Designing a minibinder against a Bacteroidota hydrogenase maturation protease

The binder covers a surface where helices and loops present phenylalanine, methionine, leucine and isoleucine side chains alongside acidic residues and exposed backbone groups. This surface belongs to a hydrogenase maturation protease from Bacteroidota.

Target sequence: MNKILILGIGNLLLNDEGIGIRVVNELEKQGIEGADLMDGGTAGFHLMGFIQDYPIVIVVDASLDEYPVGNVRVLNPKYAADFPKQLSAHEIGLKDLLDATCLQGNRPEFYLVAISISDFQDLGMTVSPEAEKAIPVAVKAIRELVENCLSSLT

The binder has 70 residues, arranged as two helices joined by a loop.

Starting sequence: SIRRRIEPTIRAIELTKIEYDEFRIRARQNGSPEEDVQRFLRLFPKQLIQLREKLRILREIERIIKELEQ

This is the structural model for those sequences.
């Protein structure tokens, strides 16, 4: 088991809302050393045990924000207020999962790779051109983040 | 595609039950405020309802697909 988990969050059935999972699938296809990969679906409390096994968790998720579609940000939220207000649209979302792990006293260090998408996502399994262009950008950001994290652990 | 969603959903239901039981104990042992613990204890059953409904829908779609293939 590696010390870093890369966790893709999203809904592949809502077009660009699946982008976090698609980035993780691309990383699996290319290969990556020093990290484990997971399709986390739309998140949920069932992930708590898996997350707690890793000192570092890099979450990849869509964000509903004011940045252009396809924009990629790397965040290291320390507090609940540091999370983007609207990650992928789910009732039990990533923030609830992370808050629950904090209440248990065993919280990994979290990084968020946030990929900006539009508010309106129809039912479908297609990626917009703007979001598709974000995939290689997110992959590069994740590889740099993993490299930096591994250097800190050794 | 539907079959690839059914098994993970079953596992998610079972794991959510386990995490619910663990959360009740570990959050209190950590000294978390009881009002925060109670708020999250209400969220676990809501997720279970959603997962069970997702599973029911997935099984219904699978059944319909099998009937059409016959």

Every structure here is a prediction, and every binding outcome is deduced from those predictions without any measurement. Each variant is made from the best design so far and compared with it. Target residues are always marked as such; all other residues, and all mutations, belong to the binder.

Problem: What does R26W+S32E+F44W, which alters both helices and the loop, do to predicted binding?

Solution: The modelled interaction gets much weaker. Originally, R26 rests on target Q104, S32 hydrogen-bonds to the backbone of target L103, and F44 lies against target F45 and M48. The variant cannot be placed reliably, so its contacts are unknown. Larger side chains may crowd these sites, but no single mutation can be blamed.

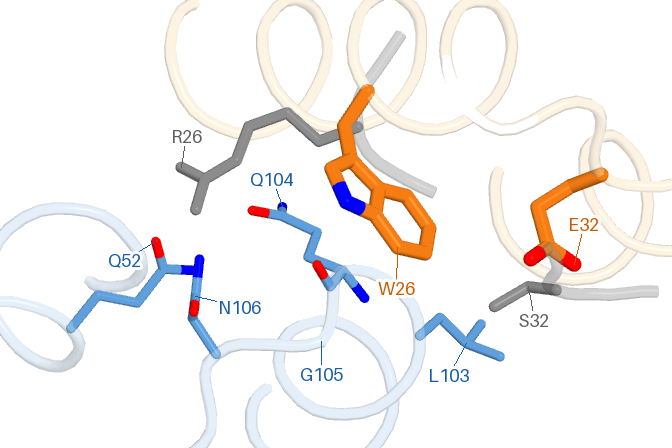
R26W+S32E is overlaid on the earlier design's pose near target Q52, L103 and Q104, with old side chains gray, new ones orange and target residues blue. The close-ups each come from a single predicted structure, whose polar contacts are dashed; the text counts only contacts that most of the models share.

Problem: How does F23Y+D36A, with a mutation in each helix, compare with the start?

Solution: It is expected to reduce affinity. F23 sits among target A100, L103 and Q104, and D36 also meets target L103. The variant's position is uncertain. Tyrosine may bring a hydroxyl into a largely nonpolar site, while alanine offers less surface for packing.

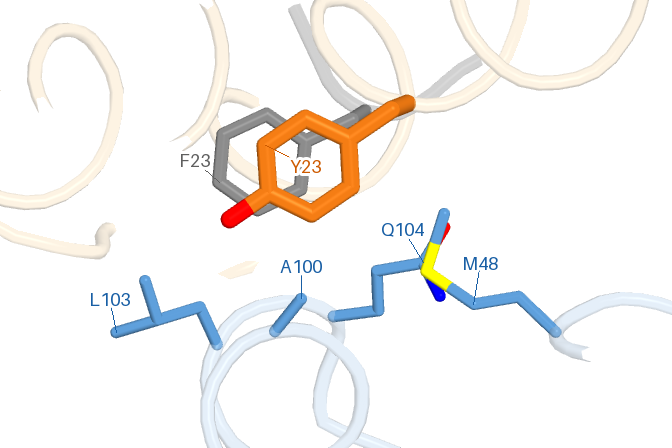
F23Y is shown with target M48, A100, L103 and Q104.

Problem: What follows from L15A+E19D+L43Q?

Solution: Predicted binding becomes far weaker. In the first helix, L15 covers target H46 and F50, while E19 touches target M48 and hydrogen-bonds to the backbone of target G49. In the second, L43 meets target F45 and I92. No dependable binding arrangement emerges for the variant, plausibly because it gives up hydrophobic leucines while shortening a hydrogen-bonding side chain.

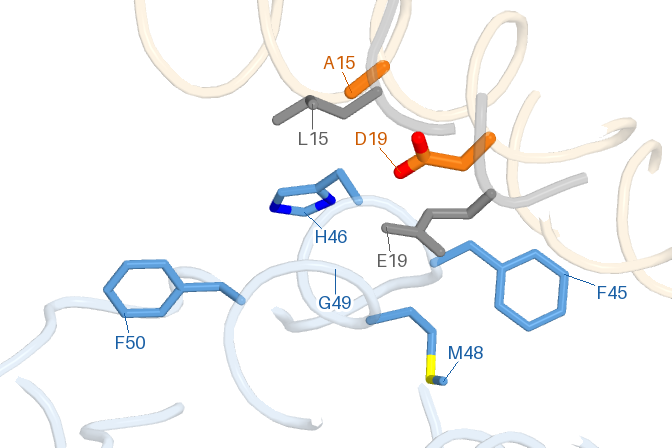
L15A+E19D appears beside target H46, M48, G49 and F50.

Problem: Both mutations of E19I+N30K lie in the first helix. Which way does the prediction move?

Solution: The modelled interaction weakens. E19 and N30 hydrogen-bond to the target backbone at G49 and L103, respectively. Isoleucine has no side-chain group for such a bond, and lysine differs from asparagine in reach and charge. Lost bonds are a reasonable guess, although the new pose is too uncertain to confirm it.

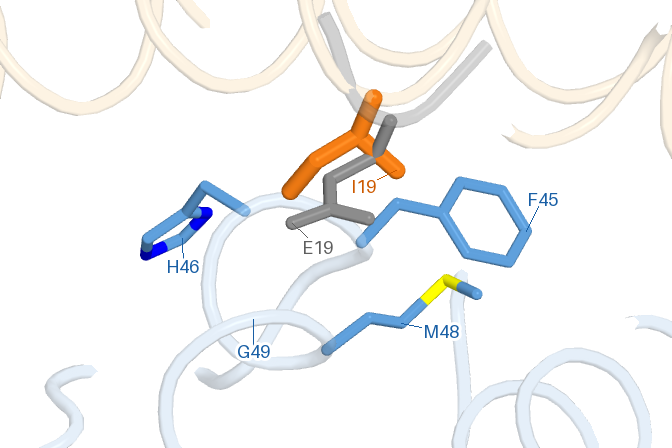
E19I is drawn with target F45, H46, M48 and G49.

Problem: What is the effect of E19G+F40A?

Solution: This pair is expected to lower affinity. G19 only grazes target M48 and lacks the bond to target G49. The F40 ring, in the second helix, spans target F45, D96, D99, A100 and L103, whereas A40 just brushes target F45 and L103. Both sites lose contact, and glycine may also loosen the first helix.

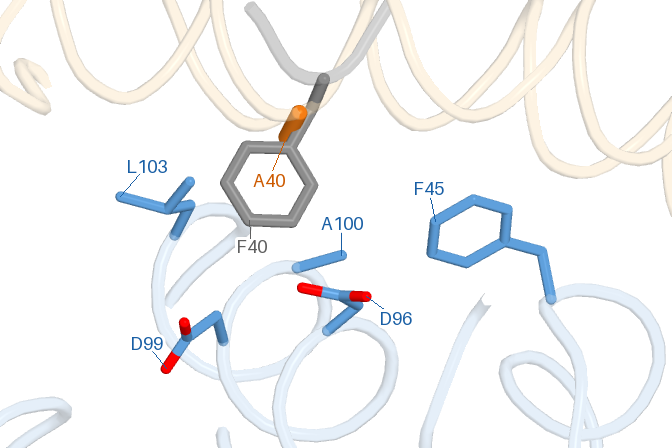
F40A is shown among target F45, D96, D99, A100 and L103.

Problem: How does N30T+Q50R fare?

Solution: The computed interaction gets weaker. N30, near the loop, bonds to the backbone of target L103 and leans on target Q104, while Q50 in the second helix hydrogen-bonds to target E91. The variant has no trustworthy placement. Threonine may miss the backbone, and any attraction between arginine and target E91 seems insufficient to help the pair.

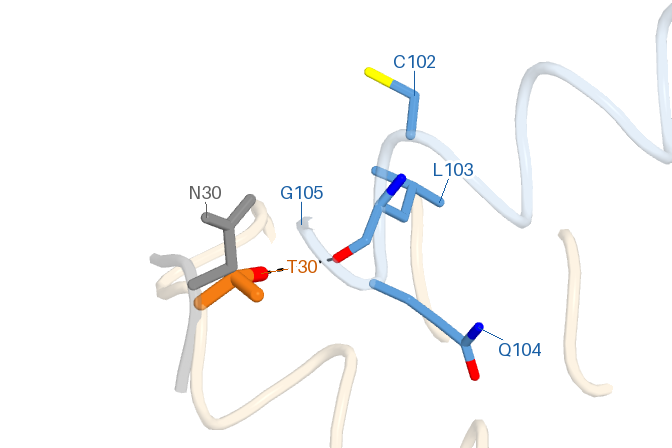
N30T appears near target L103, Q104 and G105.

Problem: What happens with P8M+Q47N, which changes one residue in each helix?

Solution: The modelled interaction gets stronger, and both mutations are carried forward. P8 has no consistent partner, but M8 rests against target D39. N47 keeps the hydrogen bond that Q47 makes to the backbone of target F45 and still touches target F45 and I92, though no longer target G44. Elsewhere, R5 gains a salt bridge to target D39, and Q50 settles against target I92. Removing proline may steady the first helix, but the two mutations' effects cannot be separated.

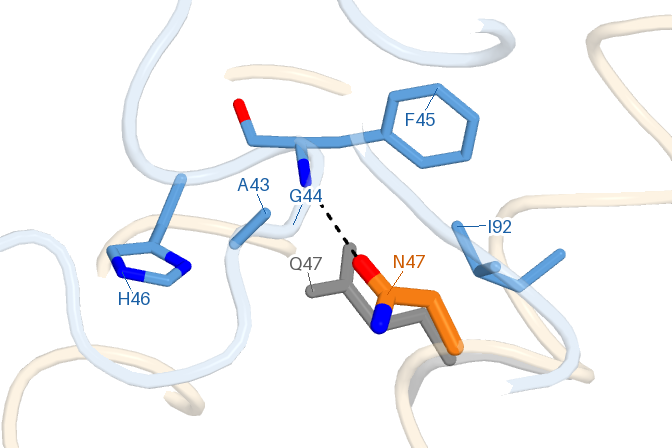
Q47N is drawn with target G44, F45 and I92.

Problem: On this background, what does E19D+K54L do?

Solution: Affinity is expected to fall. E19 lies along target F45, H46 and M48 and bonds to the backbone of target G49, but the shorter D19 merely skims them. In the second helix, K54 hydrogen-bonds to target T42, while L54 makes only faint contact with target L13 and T42. These lost bonds, and the lost contact of Q50 with target I92, apparently outweigh new contacts of I2 with target M125 and F23 with target M48.

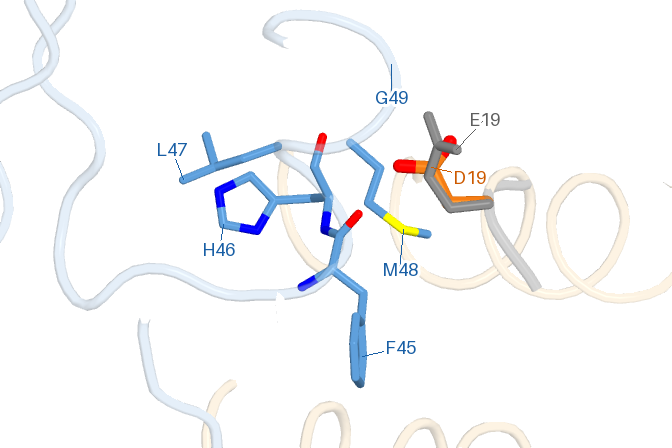
E19D is shown beside target F45, H46, M48 and G49.

Problem: How does the second helix respond to D36I+L43I+N47Q?

Solution: The modelled interaction becomes much weaker. Beforehand, D36 touches target L103, and both L43 and N47 meet target F45 and I92. Afterwards, the binder cannot be positioned with confidence. Because Q47 makes the backbone bond in the starting design, the isoleucines, which branch close to the backbone, may account for part of the loss.

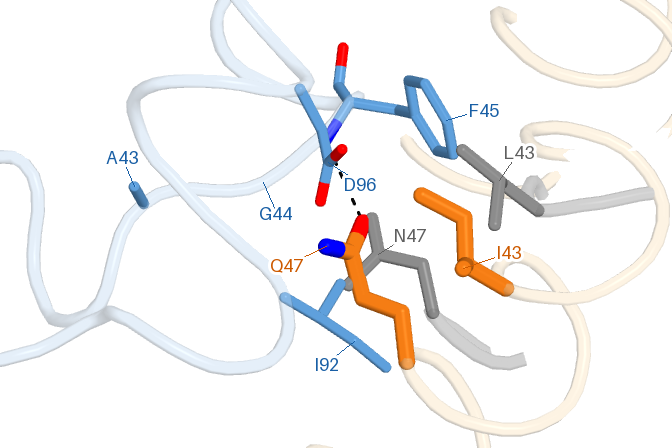
L43I+N47Q appears with target G44, F45, I92 and D96.

Problem: What does the prediction make of A27Y+Q50E?

Solution: It is expected to reduce affinity sharply. The small A27 of the first helix fits against target L103, and Q50 rests on target I92. Without a reliable pose for the variant, explanations are tentative: tyrosine may be too large, and glutamate brings negative charge near target E91.

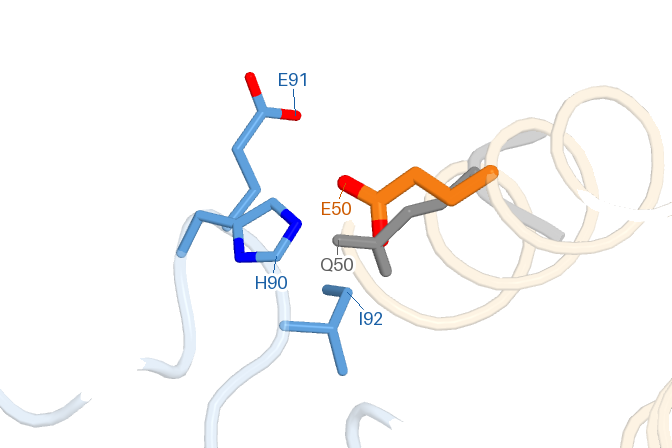
Q50E is drawn beside target H90, E91 and I92.

Problem: What comes of R4K+E22N+R26K, all in the first helix?

Solution: The variant is expected to enhance affinity and becomes the best design so far. R4 and E22 have no regular partners, and their replacements K4 and N22 only brush target D39 and Q104, respectively. K26 stays against target Q104 but here lacks the hydrogen bond of R26 to target Q52. These contacts do not explain the gain.

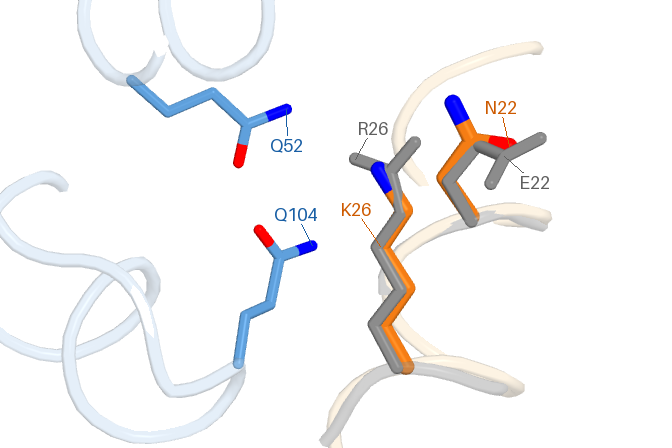
E22N+R26K is shown with target Q52 and Q104.

Problem: S32M+F40I alters the loop and second helix. What is the outcome?

Solution: The modelled interaction gets weaker. M32 still touches target L103 but loses serine's hydrogen bond to its backbone. I40 retains target F45, D99 and L103 while giving up target D96 and A100. N30 also parts from target G105, and a new salt bridge between R39 and target D99 seems not to compensate.

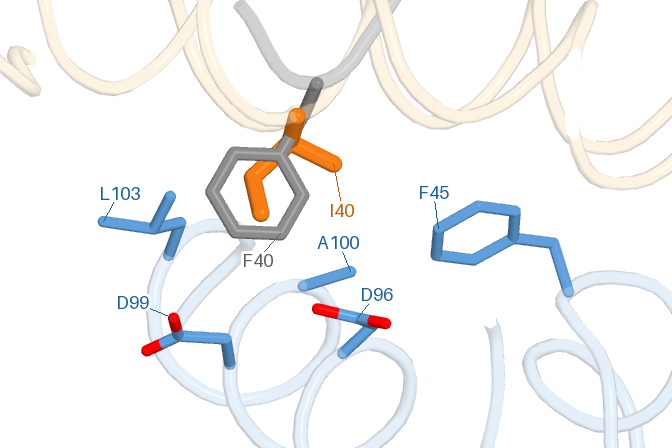
F40I appears among target F45, D96, D99, A100 and L103.

Problem: How does R5Y+F23L+K26N in the first helix compare?

Solution: Reduced affinity is expected. Y5 stays against target L12 but replaces the salt bridge to target D39 with a hydrogen bond. L23 keeps target M48 and L103 yet loses the ring's contacts with target A100 and Q104, and F40 separates from target F45. N26 adds a hydrogen bond to target Q104, which probably cannot offset the lost charge pairing and packing.

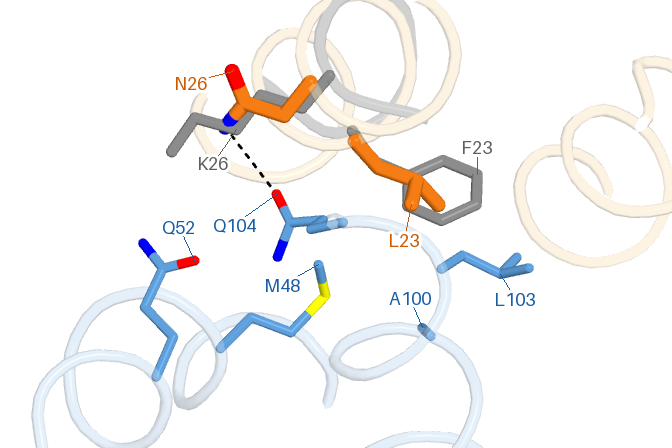
F23L+K26N is drawn with target M48, Q52, A100, L103 and Q104.

Problem: What results from F44I+N47I, on neighbouring turns of the second helix?

Solution: The computed interaction gets far weaker. I44 still meets target F45, but I47 keeps only target I92, losing both the packing and the backbone bond at target F45. L43 also leaves target F45 and I92, and N30 leaves target G105, although F23 now reaches target F45. This suggests that the polar bond helps seat the surrounding hydrophobic residues, though F44I may contribute too.

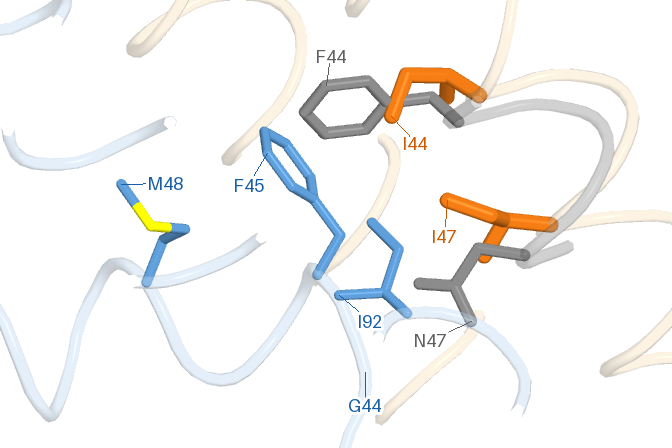
F44I+N47I is shown near target G44, F45, M48 and I92.

Problem: Where does F40V+K54E, also in the second helix, leave the design?

Solution: The modelled interaction strengthens, and both mutations are kept. V40 holds on to target F45 and L103 while dropping target D96, D99 and A100. E54 hydrogen-bonds to target T42, as K54 does, and also nestles against it. R39 gains a salt bridge to target D99 and N30 loses target G105, but both shifts also occur in S32M+F40I, so they cannot alone explain the gain. The intact S32 or the new E54 may make the difference.

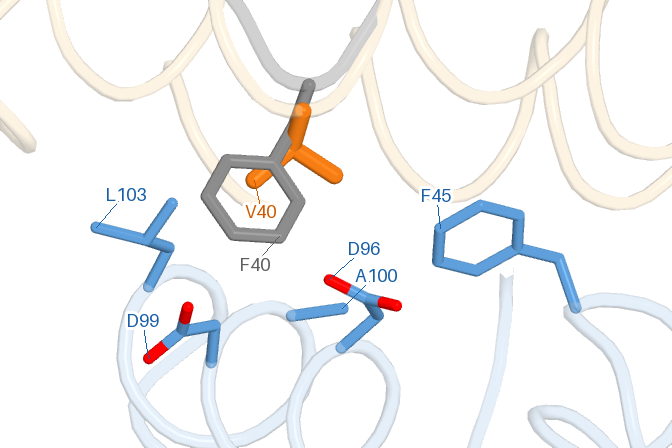
F40V appears with target F45, D96, D99, A100 and L103.

Problem: What is predicted for I6V+Q50E+I57T?

Solution: Expected affinity is essentially unchanged, and the mutations are not adopted. Neither I6 nor V6 has a consistent partner, and T57 grazes target L13 just as I57 does. Q50 only brushes the target, whereas E50 meets target H90 and E91 and bonds to the latter's backbone. K46 also gains a salt bridge to target E91. Repulsion between E50 and that same target glutamate may cancel these gains.

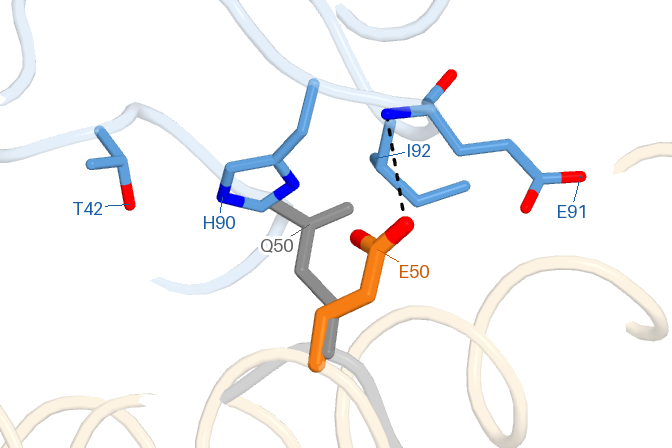
Q50E is shown with target T42, H90, E91 and I92.

The best design overall carries R4K+P8M+E22N+R26K+F40V+Q47N+K54E. Its interface is predicted with confidence, and its modelled interaction is much stronger than that of the start.

Final sequence: SIRKRIEMTIRAIELTKIEYDNFRIKARQNGSPEEDVQRVLRLFPKNLIQLREELRILREIERIIKELEQ

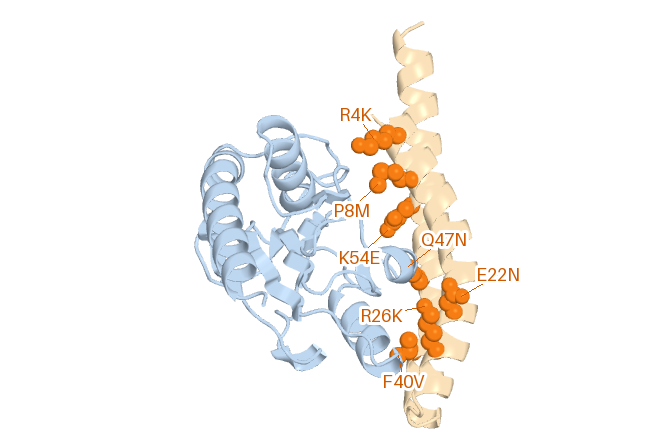
The final complex shows the target in pale blue, the binder in pale orange and side chains that differ from the start as orange spheres.

Against this target, the predictions favor a hydrophobic centre: L15 against target H46 and F50, an aromatic F23 and a small A27 at target L103, and V40, L43 and F44 around target F45. Position 40 need not be aromatic, at least alongside E54.

They also favor polar side chains that reach the target backbone: E19 to target G49, N30 and S32 to target L103, and N47 to target F45. Around these, R5 and R39 pair with target D39 and D99, M8 rests on target D39, and E54 bonds to target T42. In the final model, K26 bonds to target Q52 as well.

The predictions disfavor variants that shorten or replace E19, remove the other bonds to the target backbone, or add bulky rings at positions 26, 27 and 44, and they show no benefit from an acid beside target E91. Because the mutations always come in groups, these preferences remain inferences about each position.